User: How does this 68-residue minibinder sit on its target, a cysteine-rich CPCC domain-containing protein from Streptomyces?

Target: MPTRNKTETACRTCGLDDGEVLFDEYGVPQYVICECCYNESGIGDDTVTQVRELRGYWVGNGAQWHDPKRKPADWDLLKQIGNIPPEWR

Starting design: NLEEEEKWLKFYIKFRKMVLKQQVKKNKNFTEKEAIKLTKFLADIFGVDFERVESSDKSIIKEVLKKQ

Folding the sequences together gives this model.
């Protein structure tokens, strides 16, 4: 019987959550590129140490959206990072 | 691991100051109590041990709030 996990829609790195599945209920990565931090689910985000390195790079560059044109007008950095799943902090 | 933790701490310190300055710009009445709550939230988000940064948090909060 397959082991079931919580479906993940919040980016492990930056917390962006637009409802798109990033890791399915079996923990299988969907290889979706986050429009904010540009992390691809399943690439370099297997451990908390790896995720923190990606996050360190993102925040070190000013927590920018990869494509500034895609940044919502009412975007709130603190609200978004609050969506980072606790197990990935 | 020690080297990685020091890099991580440097990112946290820089990011914390940036966020605090933005909050002071947005809210001229931003209080020390609110700033302390915010830095604890940021420490949690970045996996930083609060005891390690508590003294420096208080110091940077006072610095940033002076500019109000």
């Amino acid at each position: 019987m397959p082991t079931r996990n919580k479906t993940e829609t919040a980016c492990r790195t930056c917390g962006l959550d637009d409802g798109e599945v990033l890791f399915d209920e079996y923990g299988v990565p969907q290889y979706v590129i986050c429009e904010c931090c540009y992390n691809e689910s399943g690439i370099g985000d297997d451990t908390v140490t790896q995720v923190r390195e990606l996050r360190g790079y993102w925040v070190g560059n000013g927590a920018q959206w990869h494509d500034p044109k895609r940044k919502p007008a009412d975007w709130d950095l603190l609200k978004q990072i609050g969506n980072i799943p606790p197990e990935w902090r | 691991n020690l080297e990685e933790e020091e890099k991580w701490l440097k990112f946290y310190i820089k990011f914390r100051k940036m966020v605090l300055k933005q909050q002071v710009k947005k809210n001229k009445n931003f209080t020390e109590k609110e700033a302390i709550k915010l830095t604890k939230f940021l420490a949690d988000i970045f996996g930083v041990d609060f005891e390690r940064v508590e003294s420096s948090d208080k110091s940077i909060i006072k610095e940033v709030l002076k500019k109000q």

Expert: It binds through two helices in the model. On helix 1, binder Trp8 meets target Arg52, Phe11 covers target Gly56, Phe15 nestles among target Val59, Leu77 and Ile81, and Val19 touches target Leu78. On helix 2, binder Leu38, Phe41, Ile45 and Phe46 extend this hydrophobic face, while Asp44 forms a salt bridge with target Arg89. Every structure and binding outcome here is computed, with nothing measured.

User: Is W8E/I45Q worth keeping?

Expert: No, predicted binding declines. Trp8 originally rests on target Arg52, and Ile45 on target Ile81 and Arg89. The variant cannot be placed reliably, perhaps because polar side chains replace useful hydrophobic surface.

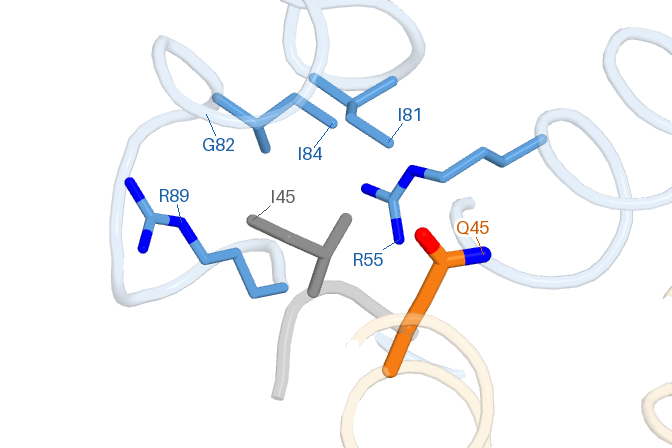
I45Q beside target Ile81 and Arg89, with the old side chain gray, the new one orange and target residues blue. These views use one predicted model apiece and draw its polar contacts as dashes; the description keeps to bonds found in a majority of the models.

User: Would D44E/G47L strengthen the grip?

Expert: No, the predicted grip weakens greatly, with no dependable pose. Lengthening Asp44 may disturb its bridge to target Arg89, or leucine may crowd the loop where Gly47 grazes target Arg52 and Arg89.

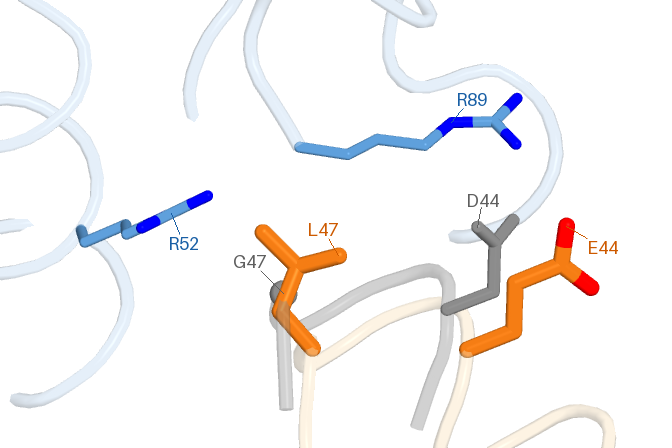
D44E/G47L near target Arg52 and Arg89.

User: Does I45W/F46Q raise binding?

Expert: It doesn't; predicted binding is flat. Trp45 keeps isoleucine's partners, adds target Arg55 and Ile84, and hydrogen-bonds to the backbone of target Ile81. However, Gln46 loses phenylalanine's contact with target Val59, and the binder shifts, so gains and losses may cancel.

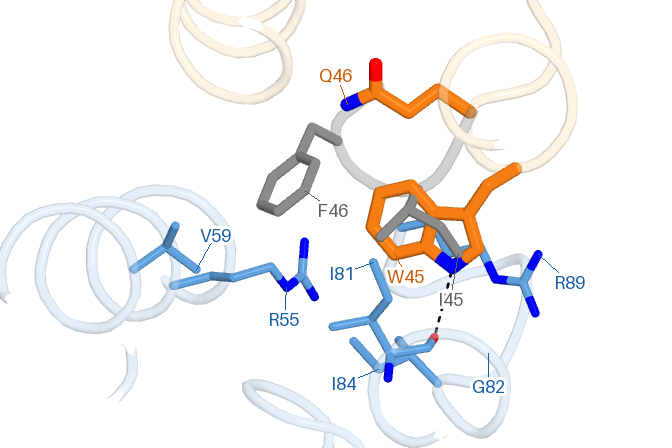
I45W/F46Q among target Arg55, Val59, Ile81 and Ile84.

User: I need something at least as good as the parent sequence, the best so far. Does Q23W/D44E qualify?

Expert: No, it falls far short in the prediction and has no convincing placement. Tryptophan adds bulk where Gln23 only brushes target Leu78, and the salt-bridging Asp44 is lengthened again. Either could be responsible.

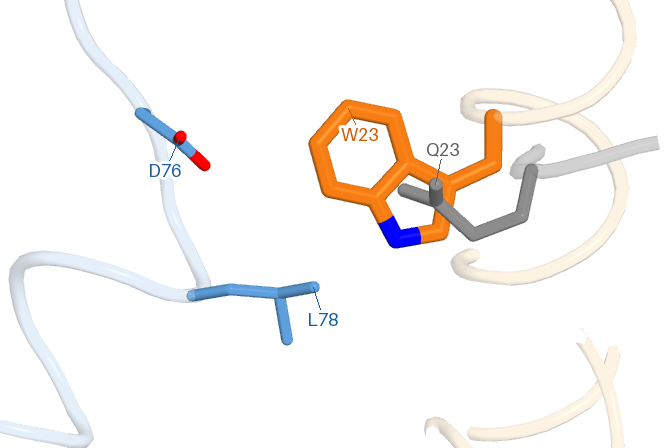
Q23W near target Asp76 and Leu78.

User: What would you expect from F41L/L42M?

Expert: Expect weaker binding. Phe41 lies over target Ile81 and Gly82, while Leu42 hardly reaches the target. Losing the flat ring may matter, though the new pose is too uncertain to tell.

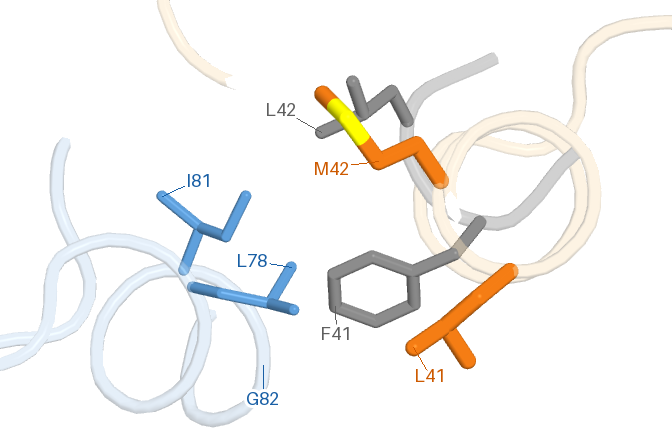
F41L/L42M beside target Leu78, Ile81 and Gly82.

User: Does E4Q/F15Y hurt or help?

Expert: It hurts predicted binding. Position 4 stays marginal, but Tyr15 keeps only target Leu77 among phenylalanine's partners, and the Asp44 bridge disappears. A hydroxyl may be unwelcome in this hydrophobic patch.

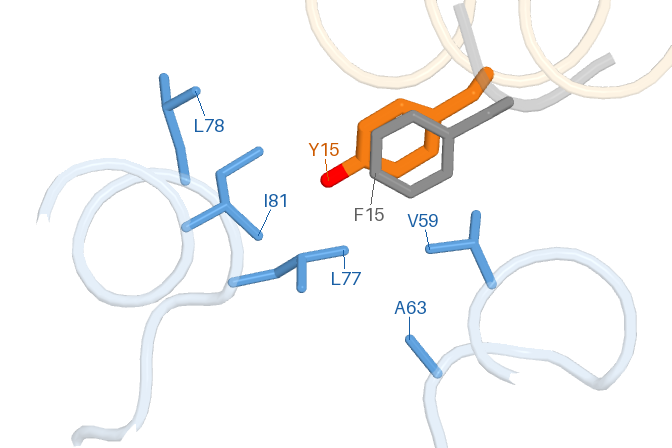
F15Y among target Val59, Leu77 and Ile81.

User: Would F15Y/I45W be worth adopting?

Expert: No, computed binding declines sharply, and no clear pose emerges. Phe15 and Ile45 both contact target Ile81, so enlarging them together might overcrowd it.

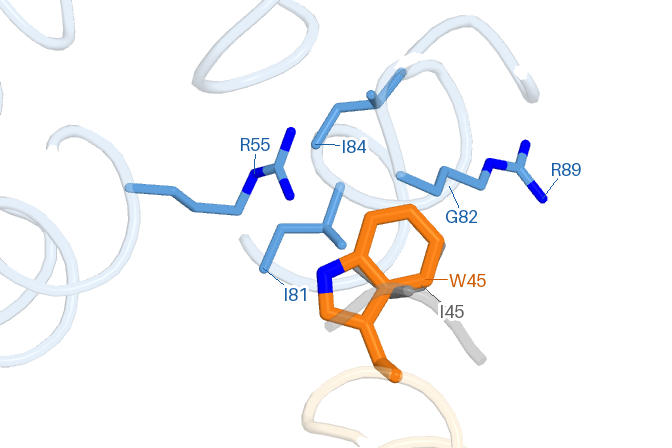
I45W near target Ile81, Ile84 and Arg89.

User: Would E4L/F50Y tighten the binder's hold?

Expert: Yes, predicted binding strengthens, and this design becomes the parent sequence. The contacts explain little: Glu4 skims target Thr49, Leu4 skims target Glu53, and position 50, on helix 3, has no lasting contact either way. Removing a negative charge near a target glutamate might help.

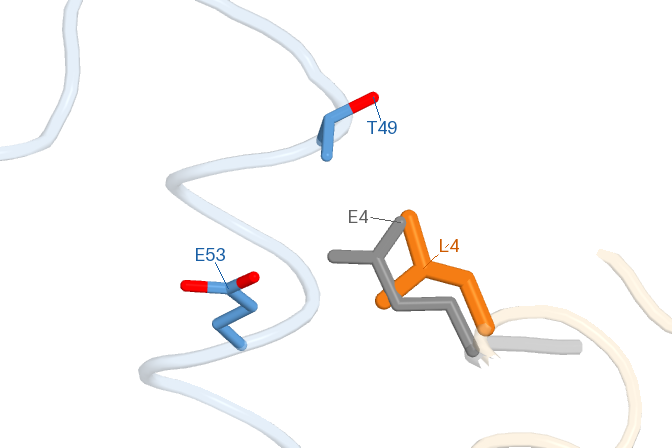
E4L beside target Thr49 and Glu53.

User: Say whether W8L/Y50F raises binding.

Expert: It doesn't; modelled binding is about level, so the parent sequence stays. Leu8 keeps tryptophan's packing against target Arg52 but loses target Glu53, suggesting that the large ring is dispensable. Position 50 remains outside the interface.

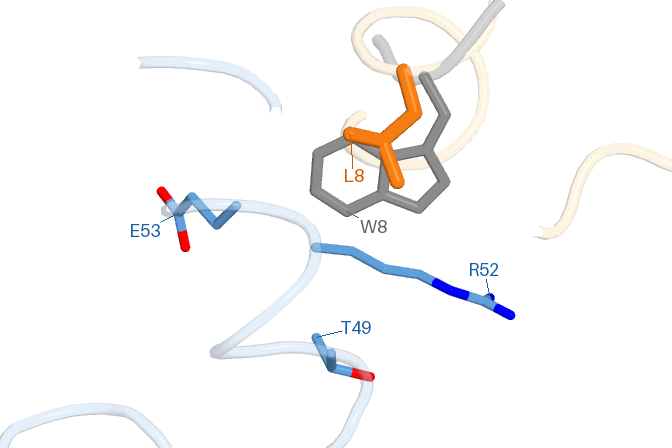
W8L near target Arg52 and Glu53.

User: Does Q23L/D44Y at least match the parent sequence?

Expert: No, it is predicted to fall far short, without a trustworthy pose. Gln23 rests against target Leu78 in the parent, which leucine could plausibly do too, but neutral tyrosine cannot reproduce Asp44's bridge to target Arg89.

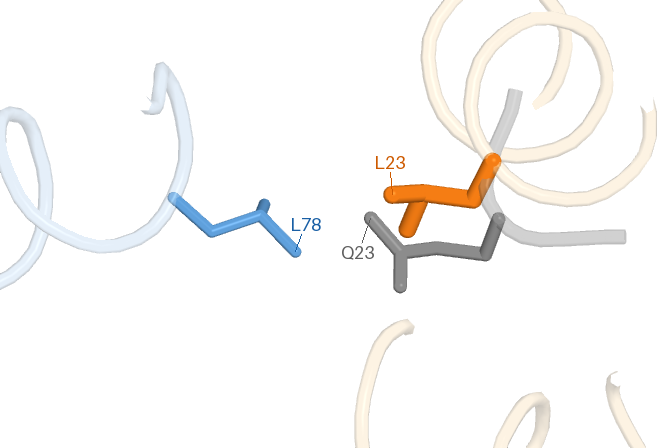
Q23L beside target Leu78.

User: What should I expect from F11Q/F46M?

Expert: Expect much stronger binding; both substitutions carry forward. Gln11 keeps phenylalanine's contact with target Gly56 but gives up target Gly60. Met46 retains target Val59 and adds target Arg55, while Met18 now reaches target Gly62. Flexible methionine may let the helices settle better, though neither substitution is assessed alone.

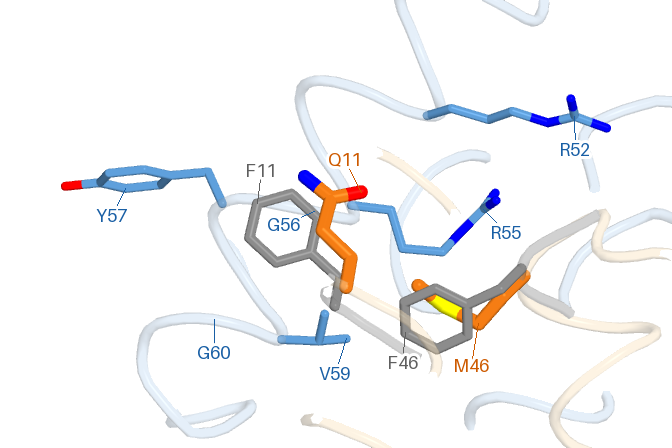
F11Q/F46M near target Arg55, Gly56, Val59 and Gly60.

User: Does Q11Y/F15L help or hurt?

Expert: It hurts, by prediction. Tyr11 regains target Gly60 and other helix 1 contacts appear, but Leu15 loses target Leu77 and Ile81, and the Asp44 bridge goes. Leucine seems too small to span the patch that phenylalanine fills.

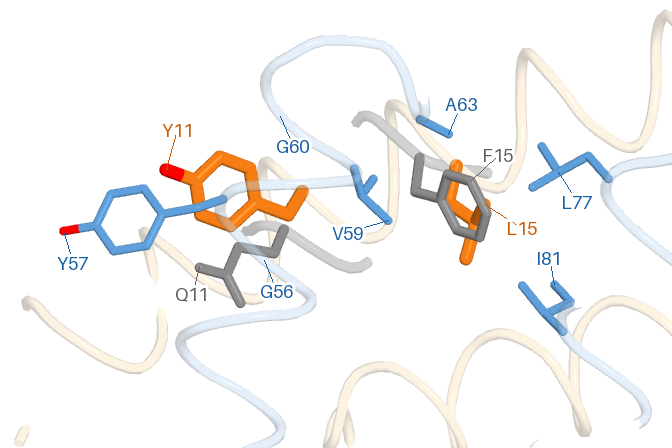
Q11Y/F15L among target Gly56, Val59, Gly60, Leu77 and Ile81.

User: Is W8L/Q11W worth keeping?

Expert: Yes, predicted binding improves, making this the parent sequence. Where glutamine touches only target Gly56, Trp11 spreads across target Glu53, Gly56, Tyr57 and Gly60. Glycines leave a helix surface open, which probably suits a broad ring. Leu8 holds target Arg52 but loses target Thr49, and Met46 leaves target Arg55.

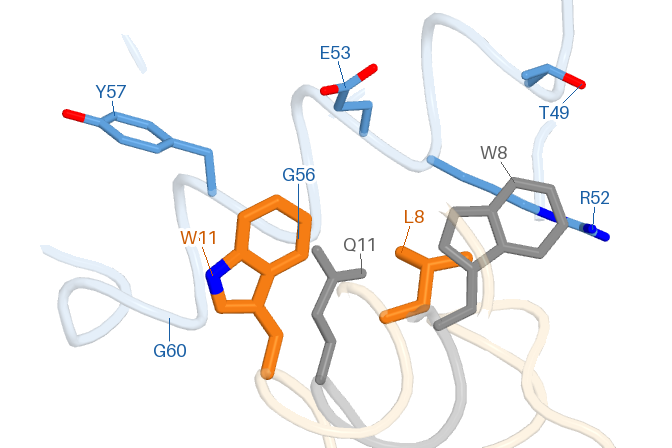
W8L/Q11W along target Arg52, Glu53, Gly56, Tyr57 and Gly60.

User: Would M18V/D44E strengthen the grip?

Expert: No, the modelled grip weakens. The shorter Val18 loses target Gly62. Glu44 gains a backbone hydrogen bond with target Arg52 and still touches target Arg89, but without the salt bridge. Helix 1 also loses Lys7's bridge to target Glu53 and Lys14's hydrogen bond to target Gly60, apparently outweighing new helix 2 packing.

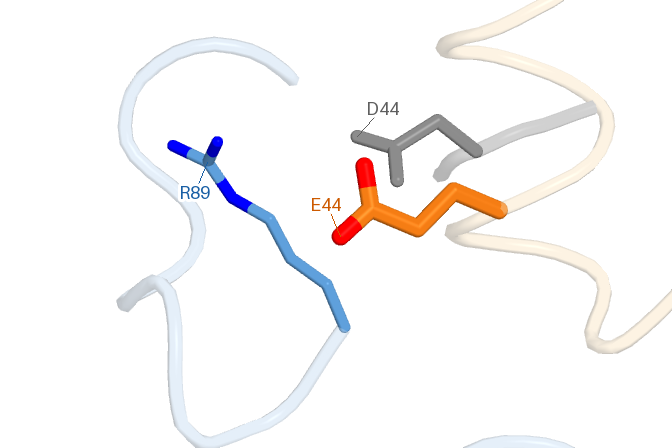
D44E beside target Arg89.

User: Does K7R/K33E raise binding?

Expert: It doesn't; computed binding holds steady. Arg7 preserves lysine's bridge to target Glu53 and adds some packing there, while position 33 on helix 2 makes no consistent contact with either charge.

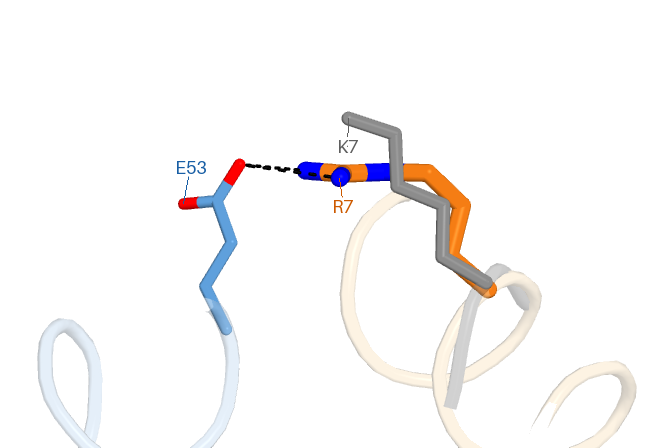
K7R beside target Glu53.

User: Is K7R/S59K at least as good as the parent sequence?

Expert: Yes, it roughly matches it in predicted binding, without replacing it. Either positive side chain at position 7 pairs with target Glu53, and binder position 59, on helix 3, stays clear of the interface.

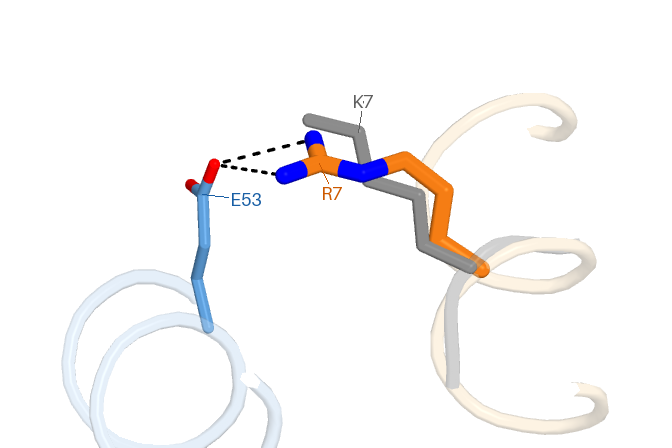
K7R with target Glu53.

User: What would you expect with F41W/G47V?

Expert: Expect much weaker binding. Trp41 adds target Leu78 to phenylalanine's contacts, and Val47 leans on target Arg52, which glycine only grazes. Yet the Asp44 bridge breaks and Ile45 loses target Ile81 and Ile84. The extra bulk may wedge this end of helix 2 away.

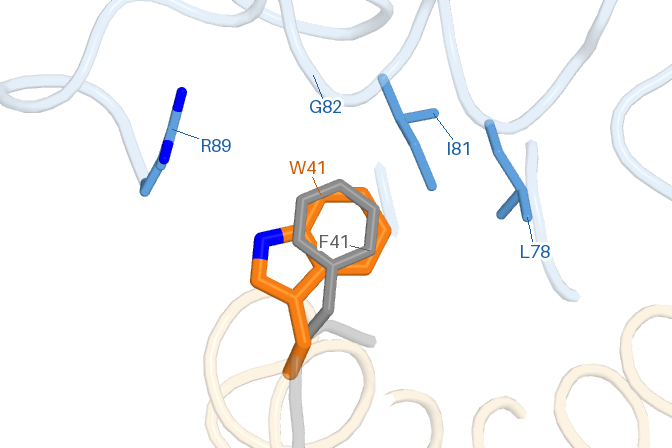
F41W near target Leu78, Ile81 and Gly82.

User: Say whether K14S/L38T hurts or helps.

Expert: It hurts predicted binding. Ser14 loses lysine's hydrogen bond to the backbone of target Gly60, and Thr38 loses leucine's packing against target Leu78. Both look too short, and contacts gained nearby apparently fail to compensate.

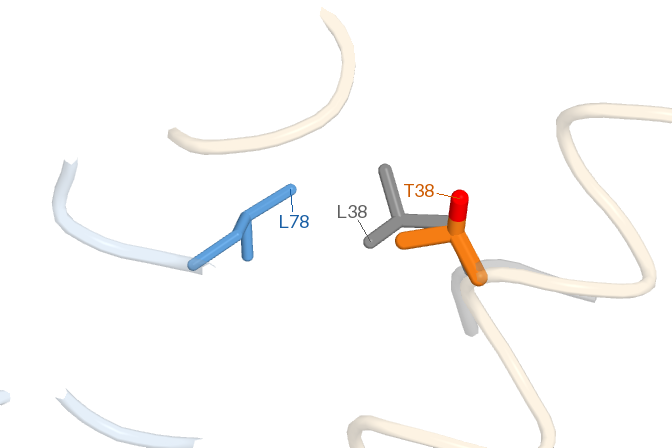
L38T beside target Leu78.

User: Which design comes out best overall?

Expert: The one carrying E4L/W8L/F11W/F46M/F50Y, predicted to bind far better than the start, with a confidently modelled interface.

Sequence: NLELEEKLLKWYIKFRKMVLKQQVKKNKNFTEKEAIKLTKFLADIMGVDYERVESSDKSIIKEVLKKQ

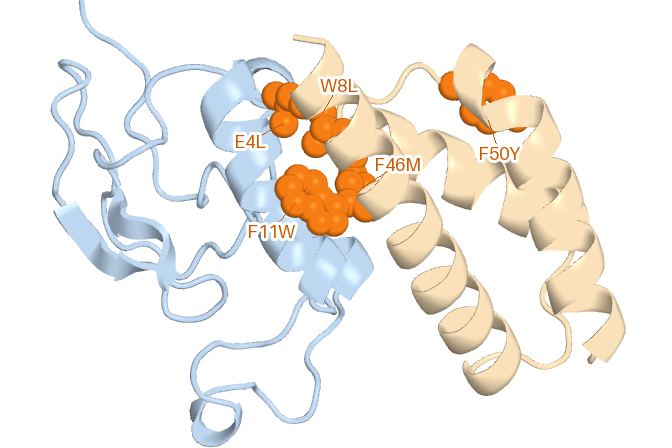
The final complex, with the target pale blue, the binder pale orange and side chains that differ from the start as orange spheres.

User: What does this target want from a binder?

Expert: The predictions favor a closely fitted hydrophobic face over target Val59, Leu77, Leu78 and Ile81: phenylalanines at binder positions 15 and 41, aliphatic Val19, Leu38 and Ile45, and flexible Met46. They also favor broad Trp11 over target Gly56 and Gly60, long Met18 reaching target Gly62, and leucines at positions 4 and 8.

Around that face, they favor Asp44 paired with target Arg89, lysine or arginine at position 7 for target Glu53, and Lys14 reaching the target backbone. Since substitutions come in pairs, individual roles remain inferences, but the predictions argue against replacing Asp44, Phe15 or Phe41, enlarging Gly47, or shortening positions 14, 18 and 38.